# Side-chain replacements in a nanobody against a DUF503 protein

The target is a DUF503 domain-containing protein from Filifactor.

Target sequence: MKIGILEITLLLYEVNSLKEKRIILKSLIQKLKNRYNISISEISYNDVWKNAKIGIAAVSNSKSHLDSTLDHILDFIDTDGRMEMIDVKREVIL

Starting nanobody, numbered sequentially along the chain: EVQLVESGGGLVQAGGSLRLSCVASGINIGSNLMAWYRQPPGNERDWVATIRSRITIYADSVKGRFTVSRDNAKNTLYLQMNSLEPEDTATYYCWDLGNKIWGQGTLVTVSS

Backbone model:
Amino acid sequence: MKIGILEITLLLYEVNSLKEKRIILKSLIQKLKNRYNISISEISYNDVWKNAKIGIAAVSNSKSHLDSTLDHILDFIDTDGRMEMIDVKREVIL
Amino acid sequence: EVQLVESGGGLVQAGGSLRLSCVASGINIGSNLMAWYRQPPGNERDWVATIRSRITIYADSVKGRFTVSRDNAKNTLYLQMNSLEPEDTATYYCWDLGNKIWGQGTLVTVSS
């Protein structure tokens, strides 16, 4: 069993409240869960409205499938106009 | 047409260095999310590094030895490989994630 892990730190554009932040994050998290078979949640900066850290885990018996899944997730977030990735940690546990 | 072409591969002794180039045409690689992969003989492709703007991330096996950079004026992505080991022997591929385009690969052979 192989585990793919992403920890992504985001800067949220044009956010003026924690309510606005939560709407954007909930939208992003739901879109990713709908597209990819992953576990995902906000893991830091819960009380900071312009920043978020999300943690993502995926399992597979194929490292190449995990690498592809992690790449597609990064690309999906990168093309969202509401946020910028400012840090990324990526690991595959074999 | 959109094309990525890798070059700079070759035979090098363990402990040596190589710099790979990935030249893009038909697209501007500027801020694109780009990656290096490698395929060792008889194995599947394996992730090496990812770059987007200022963010670079590396596989644990190459961290501290390999460096990704880009030259936007030349529309080129680089992989500087230092302290090469025989286990680094592979065909190296450039990957543009957004455009979903692979290069043709360049072979790196590290002899002991």
């Amino acid at each position: 069993m192989k585990i793919g892990i992403l920890e992504i730190t985001l800067l949220l554009y044009e956010v003026n409240s924690l309510k606005e932040k939560r709407i954007i994050l909930k939208s992003l998290i739901q879109k990713l869960k709908n597209r990819y078979n992953i576990s995902i949640s906000e893991i830091s900066y819960n009380d900071v409205w312009k920043n978020a850290k999300i943690g993502i885990a995926a399992v597979s018996n194929s490292k190449s499938h995990l690498d592809s899944t992690l790449d597609h997730i990064l690309d999906f977030i990168d093309t969202d106009g509401r946020m910028e990735m400012i840090d990324v940690k990526r690991e595959v546990i074999l | 047409e959109v094309q990525l072409v890798e070059s700079g591969g070759g035979l090098v002794q363990a402990g040596g260095s190589l710099r790979l180039s990935c030249v893009a045409s038909g697209i501007n690689i500027g801020s694109n999310l780009m990656a290096w992969y490698r395929q060792p003989p008889g194995n599947e492709r394996d992730w090496v590094a990812t770059i987007r703007s200022r963010i670079t991330i590396y596989a644990d096996s190459v961290k501290g030895r390999f460096t990704v950079s880009r030259d936007n004026a030349k529309n080129t992505l680089y992989l500087q490989m230092n302290s090469l080991e025989p286990e680094d022997t592979a065909t190296y591929y450039c990957w543009d994630l957004g455009n979903k385009i692979w290069g043709q690969g360049t072979l790196v052979t590290v002899s002991s």

All structures and outcomes here are computed predictions, untested by experiment.

## L33V

The binder's L33, in CDR1, rests against target L74 and D75. Replacing it with valine gives a far worse predicted binder than the starting design, which remains the reference. The model cannot place this candidate reliably; the shorter, β-branched side chain may fail to reach the target helix.

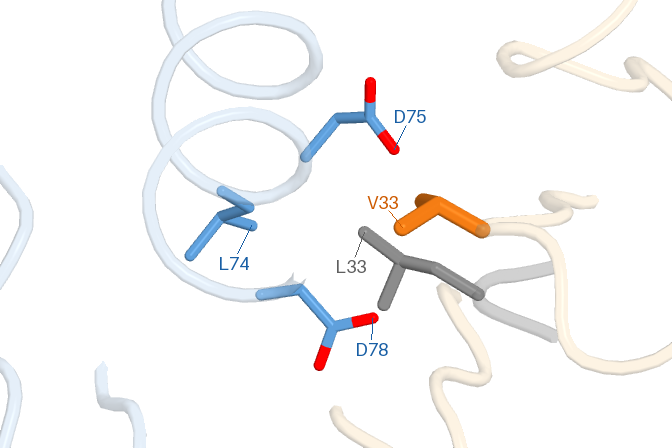
L33V beside target L74, D75 and D78, with the old side chain gray, the new one orange and target residues blue. Each close-up shows one of several predicted models, with close polar atoms joined by dashes; the text counts only contacts that most of the models share.

## I57T

In CDR2, I57 lies against target V88 and R90. The threonine variant's predicted binding falls far below that of the reference. No dependable pose emerges, but a smaller, polar residue is plausibly a poor cover for valine and the aliphatic stem of arginine.

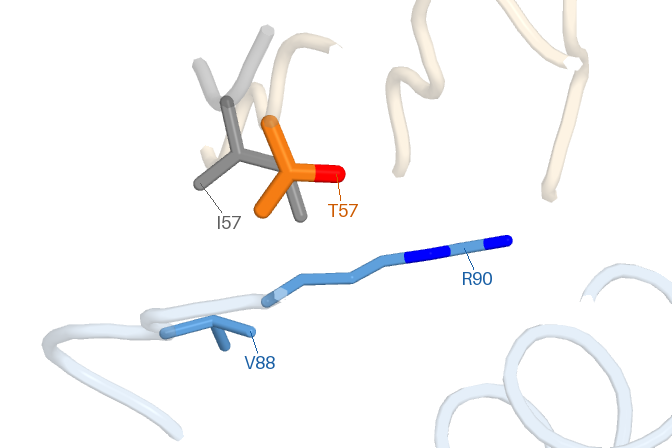
I57T with target V88 and R90.

## K100E

The binder's K100, in CDR3, only grazes target H72. With glutamate here, the binder is predicted to grip better, and this candidate becomes the reference. E100 also just brushes H72, while framework E44 and R45 gain contacts with target K63. The charge reversal may suit a helix bearing the target's acidic D71 and D75.

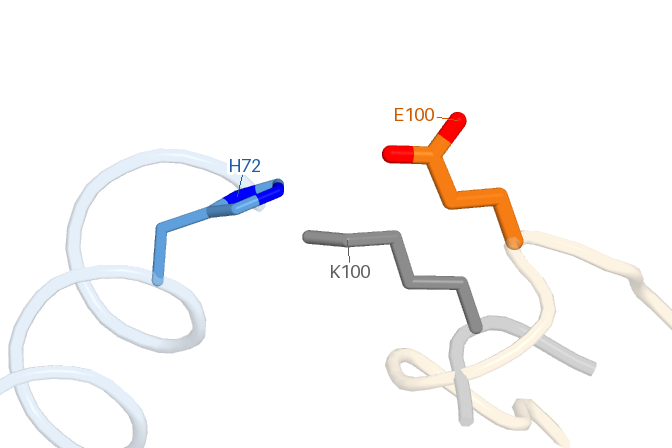
K100E with target H72.

## L97M

CDR3 residue L97 sits against target D71, H72 and D75. Methionine in its place greatly weakens predicted binding and is not kept. It touches the same residues, although binder R54 loses target E84. These contacts do not explain so large a decline.

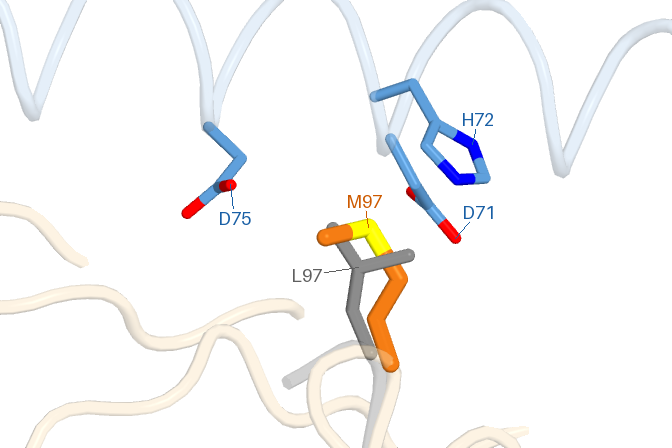
L97M with target D71, H72 and D75.

## I55L

In CDR2, I55 covers target M85 and V88. Leucine brings essentially no change in predicted binding, so the reference stands. It meets the same partners, suggesting that this hydrophobic patch accepts either branching pattern.

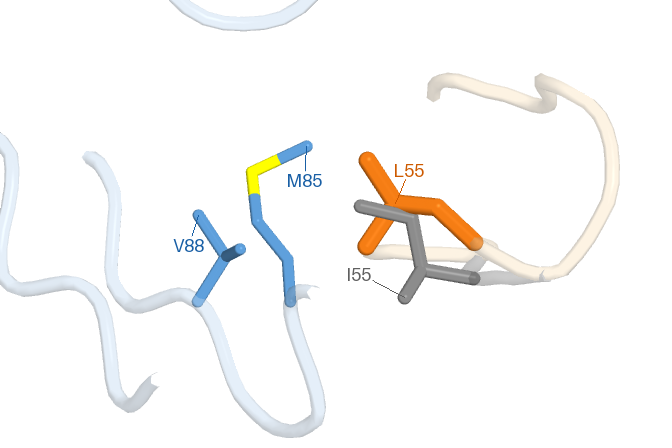
I55L with target M85 and V88.

## L33I, R54V and W95S

This candidate alters all three CDRs. In the reference, L33 touches target D71, L74 and D75, R54 meets target E84, and W95 skims target D71. With these replacements, the modelled grip is far worse, and none is retained. I33 contacts target L74 and D78, while V54 and S95 find no stable partner. Thinner coverage around target D71 and D75 may matter, but no single replacement can be blamed.

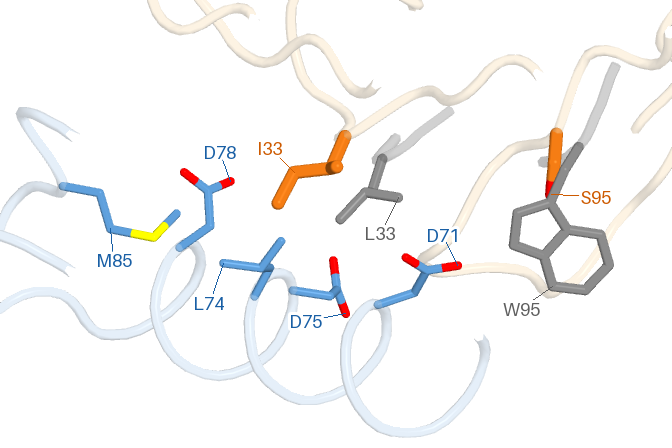
L33I and W95S with target D71, L74, D75, D78 and M85.

## R52H, R54L and I57T

In CDR2, R52 forms salt bridges with target D75 and D78 and a hydrogen bond with T79; R54 meets target E84, and I57 target V88 and R90. Replacing all three sharply weakens predicted binding, leaving the reference in place. The candidate has no reliable pose. I57T was already damaging alone and may suffice to explain this.

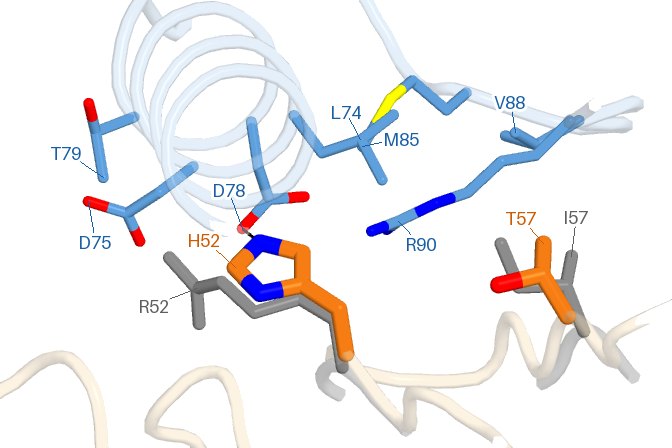
R52H and I57T with target L74, D75, D78, T79, M85, V88 and R90.

## N32H

CDR1 residue N32 has no persistent contact with the target. The histidine variant's predicted binding parallels that of the reference, which is retained. H32 likewise finds no partner, probably explaining the indifference.

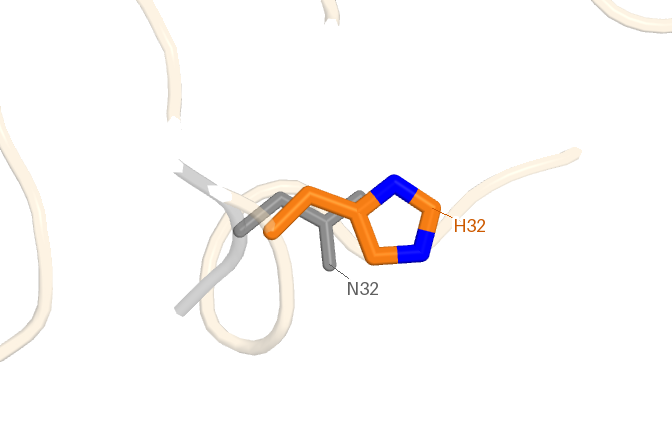
N32H, with no target residue near enough to draw.

## R52H

Here histidine alone replaces R52, the binder's link to target D75, D78 and T79. The result is a worse predicted binder, and arginine stays. H52 still leans on D78 but lacks the salt bridges and hydrogen bond, apparently without gaining enough in return.

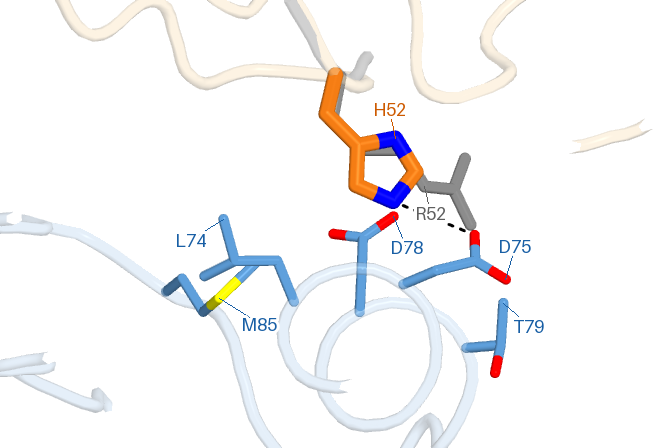
R52H with target L74, D75, D78, T79 and M85.

## L33P, I57Q and E100W

These replacements affect L33, on target D71, L74 and D75; I57, on target V88 and R90; and E100, near target H72. The variant greatly underperforms the reference in predicted binding and is set aside. Its placement is uncertain. Proline may distort CDR1 and glutamine may be too polar for its site, but the effects cannot be separated.

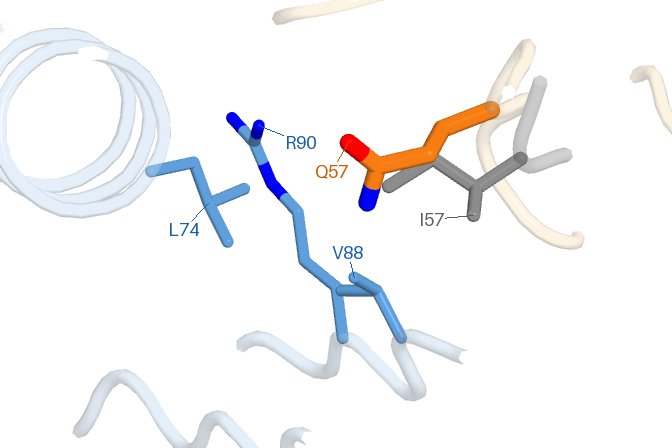
I57Q with target L74, V88 and R90.

## N32H, I55L and L97N

In the reference, N32 has no regular partner, I55 covers target M85 and V88, and L97 meets target D71, H72 and D75. With the three replacements, the binder is predicted to grip better, and all pass into the new reference.

N97 keeps contact with target D71 and H72 and hydrogen-bonds to D75, while binder E100 gains a hydrogen bond to H72. H32 remains unengaged, and L55 keeps the same partners. Since N32H and I55L were each neutral, the likeliest contributor is L97N, whose amide suits an acidic surface, though it is not examined alone.

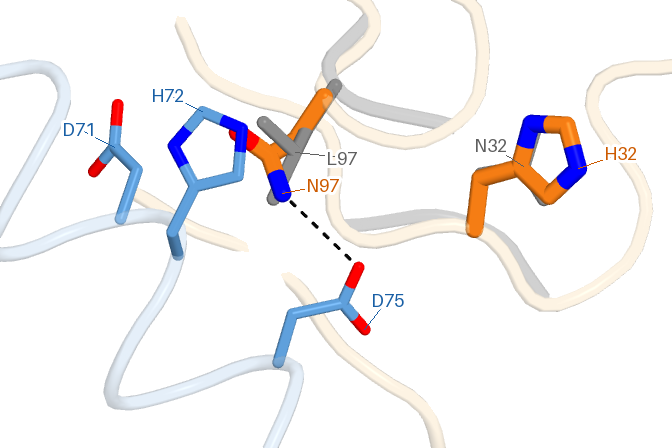
L97N and N32H with target D71, H72 and D75.

## L33Y

The binder's L33 lies across target D71, L74 and D75. Tyrosine here leaves predicted binding about as it is, and leucine stays. Y33 preserves those contacts and adds hydrogen bonds to target D71 and R90. However, binder S53 loses its bond to target D78 and binder I57 parts from R90, so gains and losses may cancel.

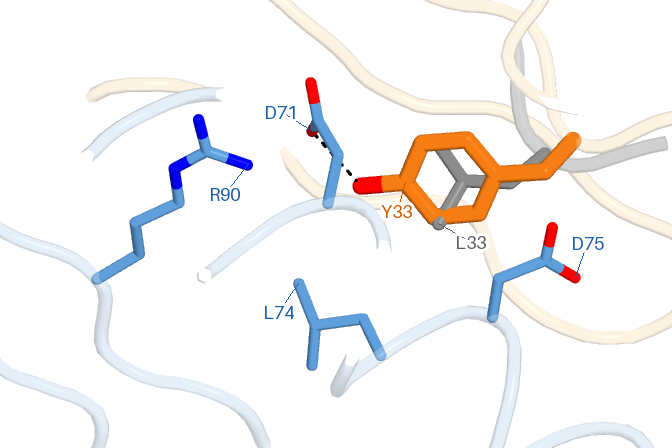
L33Y with target D71, L74, D75 and R90.

## R52I

Isoleucine now replaces R52, which pairs with target D75 and D78 and hydrogen-bonds to T79. The result is a better predicted binder and the new reference.

I52 nestles against target L74, D78 and M85. Binder H32 and the backbone of L33 now hydrogen-bond to target D75, and binder L55 reaches target D87. Exposed salt bridges often yield little net energy because their charges must shed water. Covering the nonpolar L74 and M85, while CDR1 takes over D75, seems the better exchange.

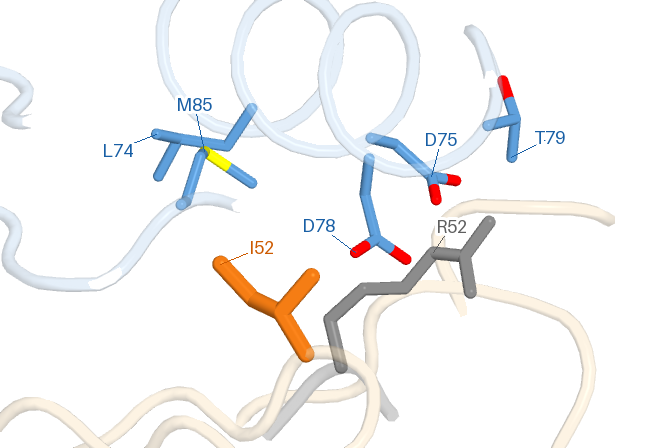
R52I with target L74, D75, D78, T79 and M85.

## L33Y, W95Y and E100Q

The binder's L33 spans target D71, L74 and D75, while W95 and E100 hydrogen-bond to target D71 and H72, respectively. The triple variant roughly matches the reference in predicted binding and is not adopted. Y95 scarcely reaches D71, but Y33 bonds to it, perhaps compensating. Q100 keeps the bond to H72.

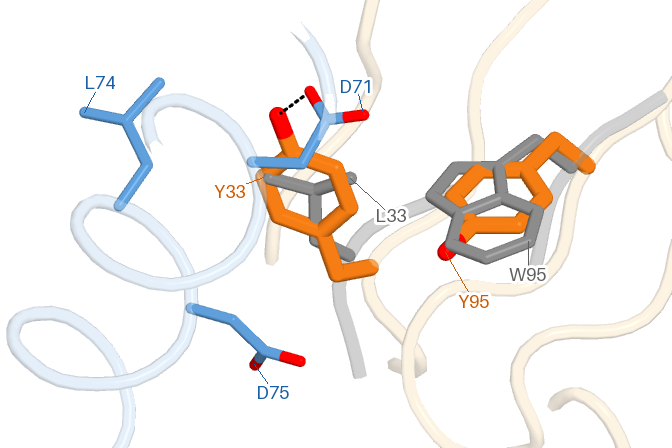
L33Y and W95Y with target D71, L74 and D75.

## E100H

In CDR3, E100 touches and hydrogen-bonds to target H72. With histidine, the computed grip is about the same, and glutamate stays. H100 rests on H72 without the hydrogen bond, suggesting that this bond contributes little.

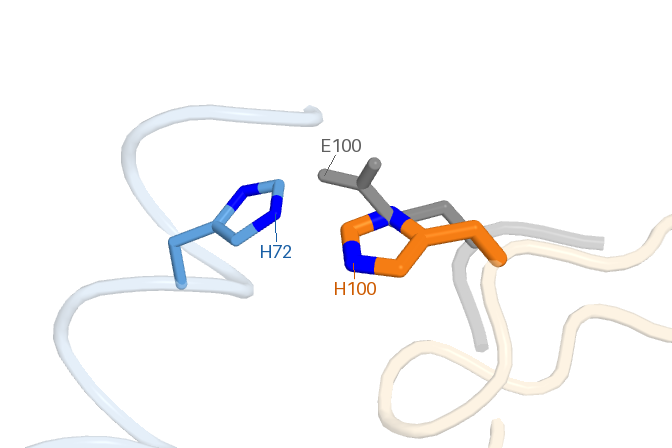
E100H with target H72.

## I57W

The binder's I57 still lies on target V88 and R90. Tryptophan at this CDR2 position greatly weakens predicted binding and is discarded. W57 keeps both partners and adds target L74, but binder I52 loses target M85, and CDR1 loses its hydrogen bonds to target D75. The bulky ring probably displaces its neighbours.

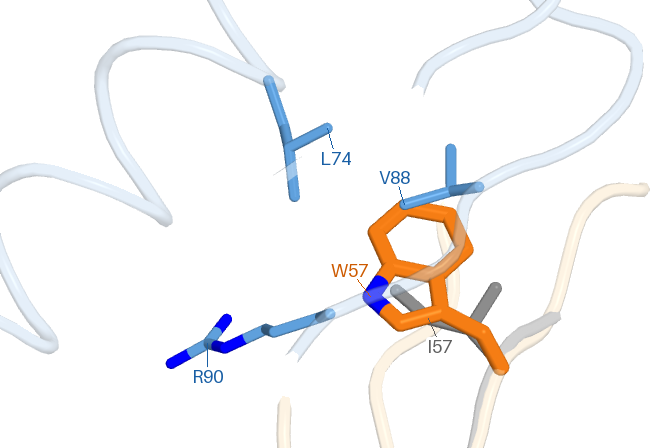
I57W with target L74, V88 and R90.

## L55G, W95R and N97Y

In the reference, L55 covers target M85, D87 and V88, W95 bonds to target D71, and N97 bonds to target D75. Replacing them together gives a far worse predicted binder, so the reference holds. G55 and R95 make no lasting contact, and Y97 bonds to D71 instead. Lost hydrophobic cover and rearranged hydrogen bonds could both contribute.

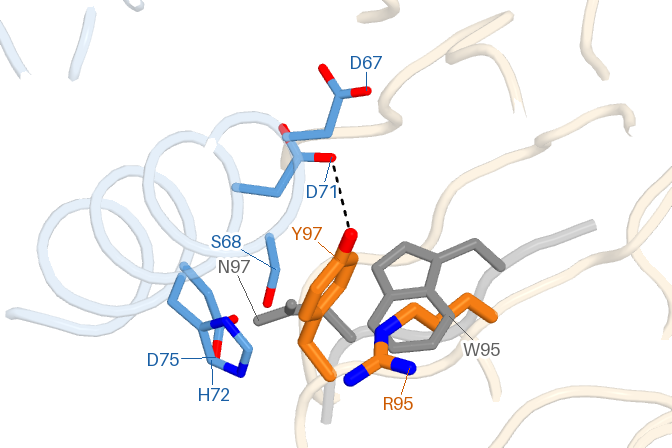
N97Y and W95R with target D67, S68, D71, H72 and D75.

## G98T

CDR3 residue G98 lies at the edge of target D75. The threonine variant's predicted binding parallels that of the reference, and glycine remains. T98 gains a hydrogen bond to D75 while binder H32 and L33 lose theirs, so the aspartate appears merely to change partners.

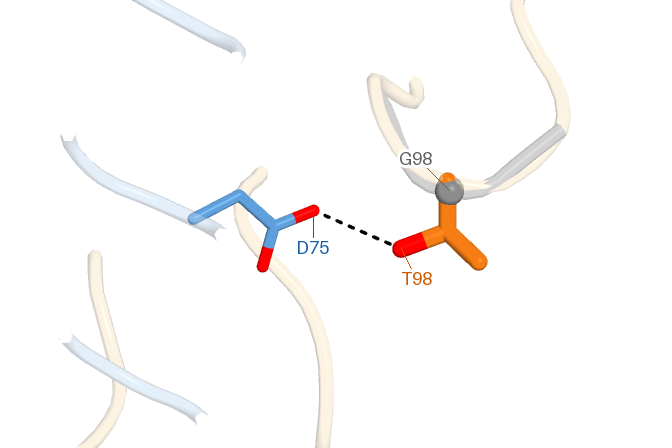
G98T with target D75.

## N97G

The binder's N97 contacts target D71 and H72 and hydrogen-bonds to D75. With glycine, the binder is expected to grip far worse, and asparagine is kept. G97 only brushes H72 and D75, and binder H32 and Y37 lose their bonds to target D75 and R90, respectively. Removing the side chain probably costs a well-fitted contact and may loosen CDR3.

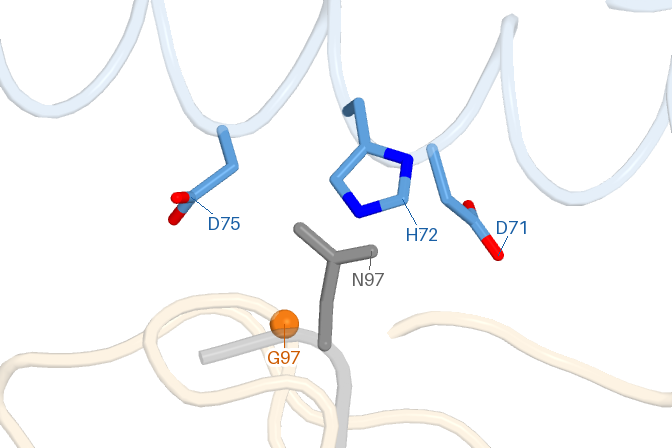
N97G with target D71, H72 and D75.

## The resulting design and what the target favors

The best design carries N32H, R52I, I55L, L97N and K100E. It is predicted to bind far better than the starting nanobody, through a confidently modelled interface.

Final sequence: EVQLVESGGGLVQAGGSLRLSCVASGINIGSHLMAWYRQPPGNERDWVATIISRLTIYADSVKGRFTVSRDNAKNTLYLQMNSLEPEDTATYYCWDNGNEIWGQGTLVTVSS

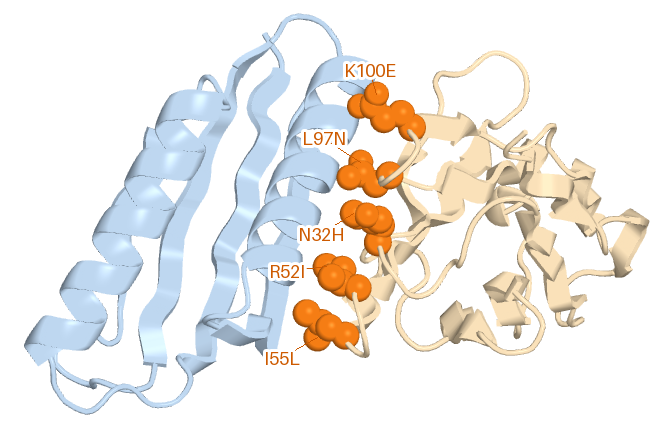
The final complex, with the target pale blue, the binder pale orange and side chains that differ from the start as orange spheres.

The predictions favor medium-sized aliphatic side chains in CDR2 over the target's L74, M85 and V88: isoleucine at binder positions 52 and 57, and leucine or isoleucine at 55. Position 33 accepts leucine or tyrosine against the target helix.

Around target D71, H72 and D75, they favor compact polar partners, notably asparagine at binder position 97. Glutamate is preferred to lysine at 100, where histidine also serves. Framework Y37 and residues 44 to 47 contact target K63, D67, D71 and R90, but are never varied.

The predictions disfavor valine at 33, histidine at 52, threonine or tryptophan at 57, and methionine or glycine at 97. They also give no reward for a new contact that comes at the expense of its neighbours' fit.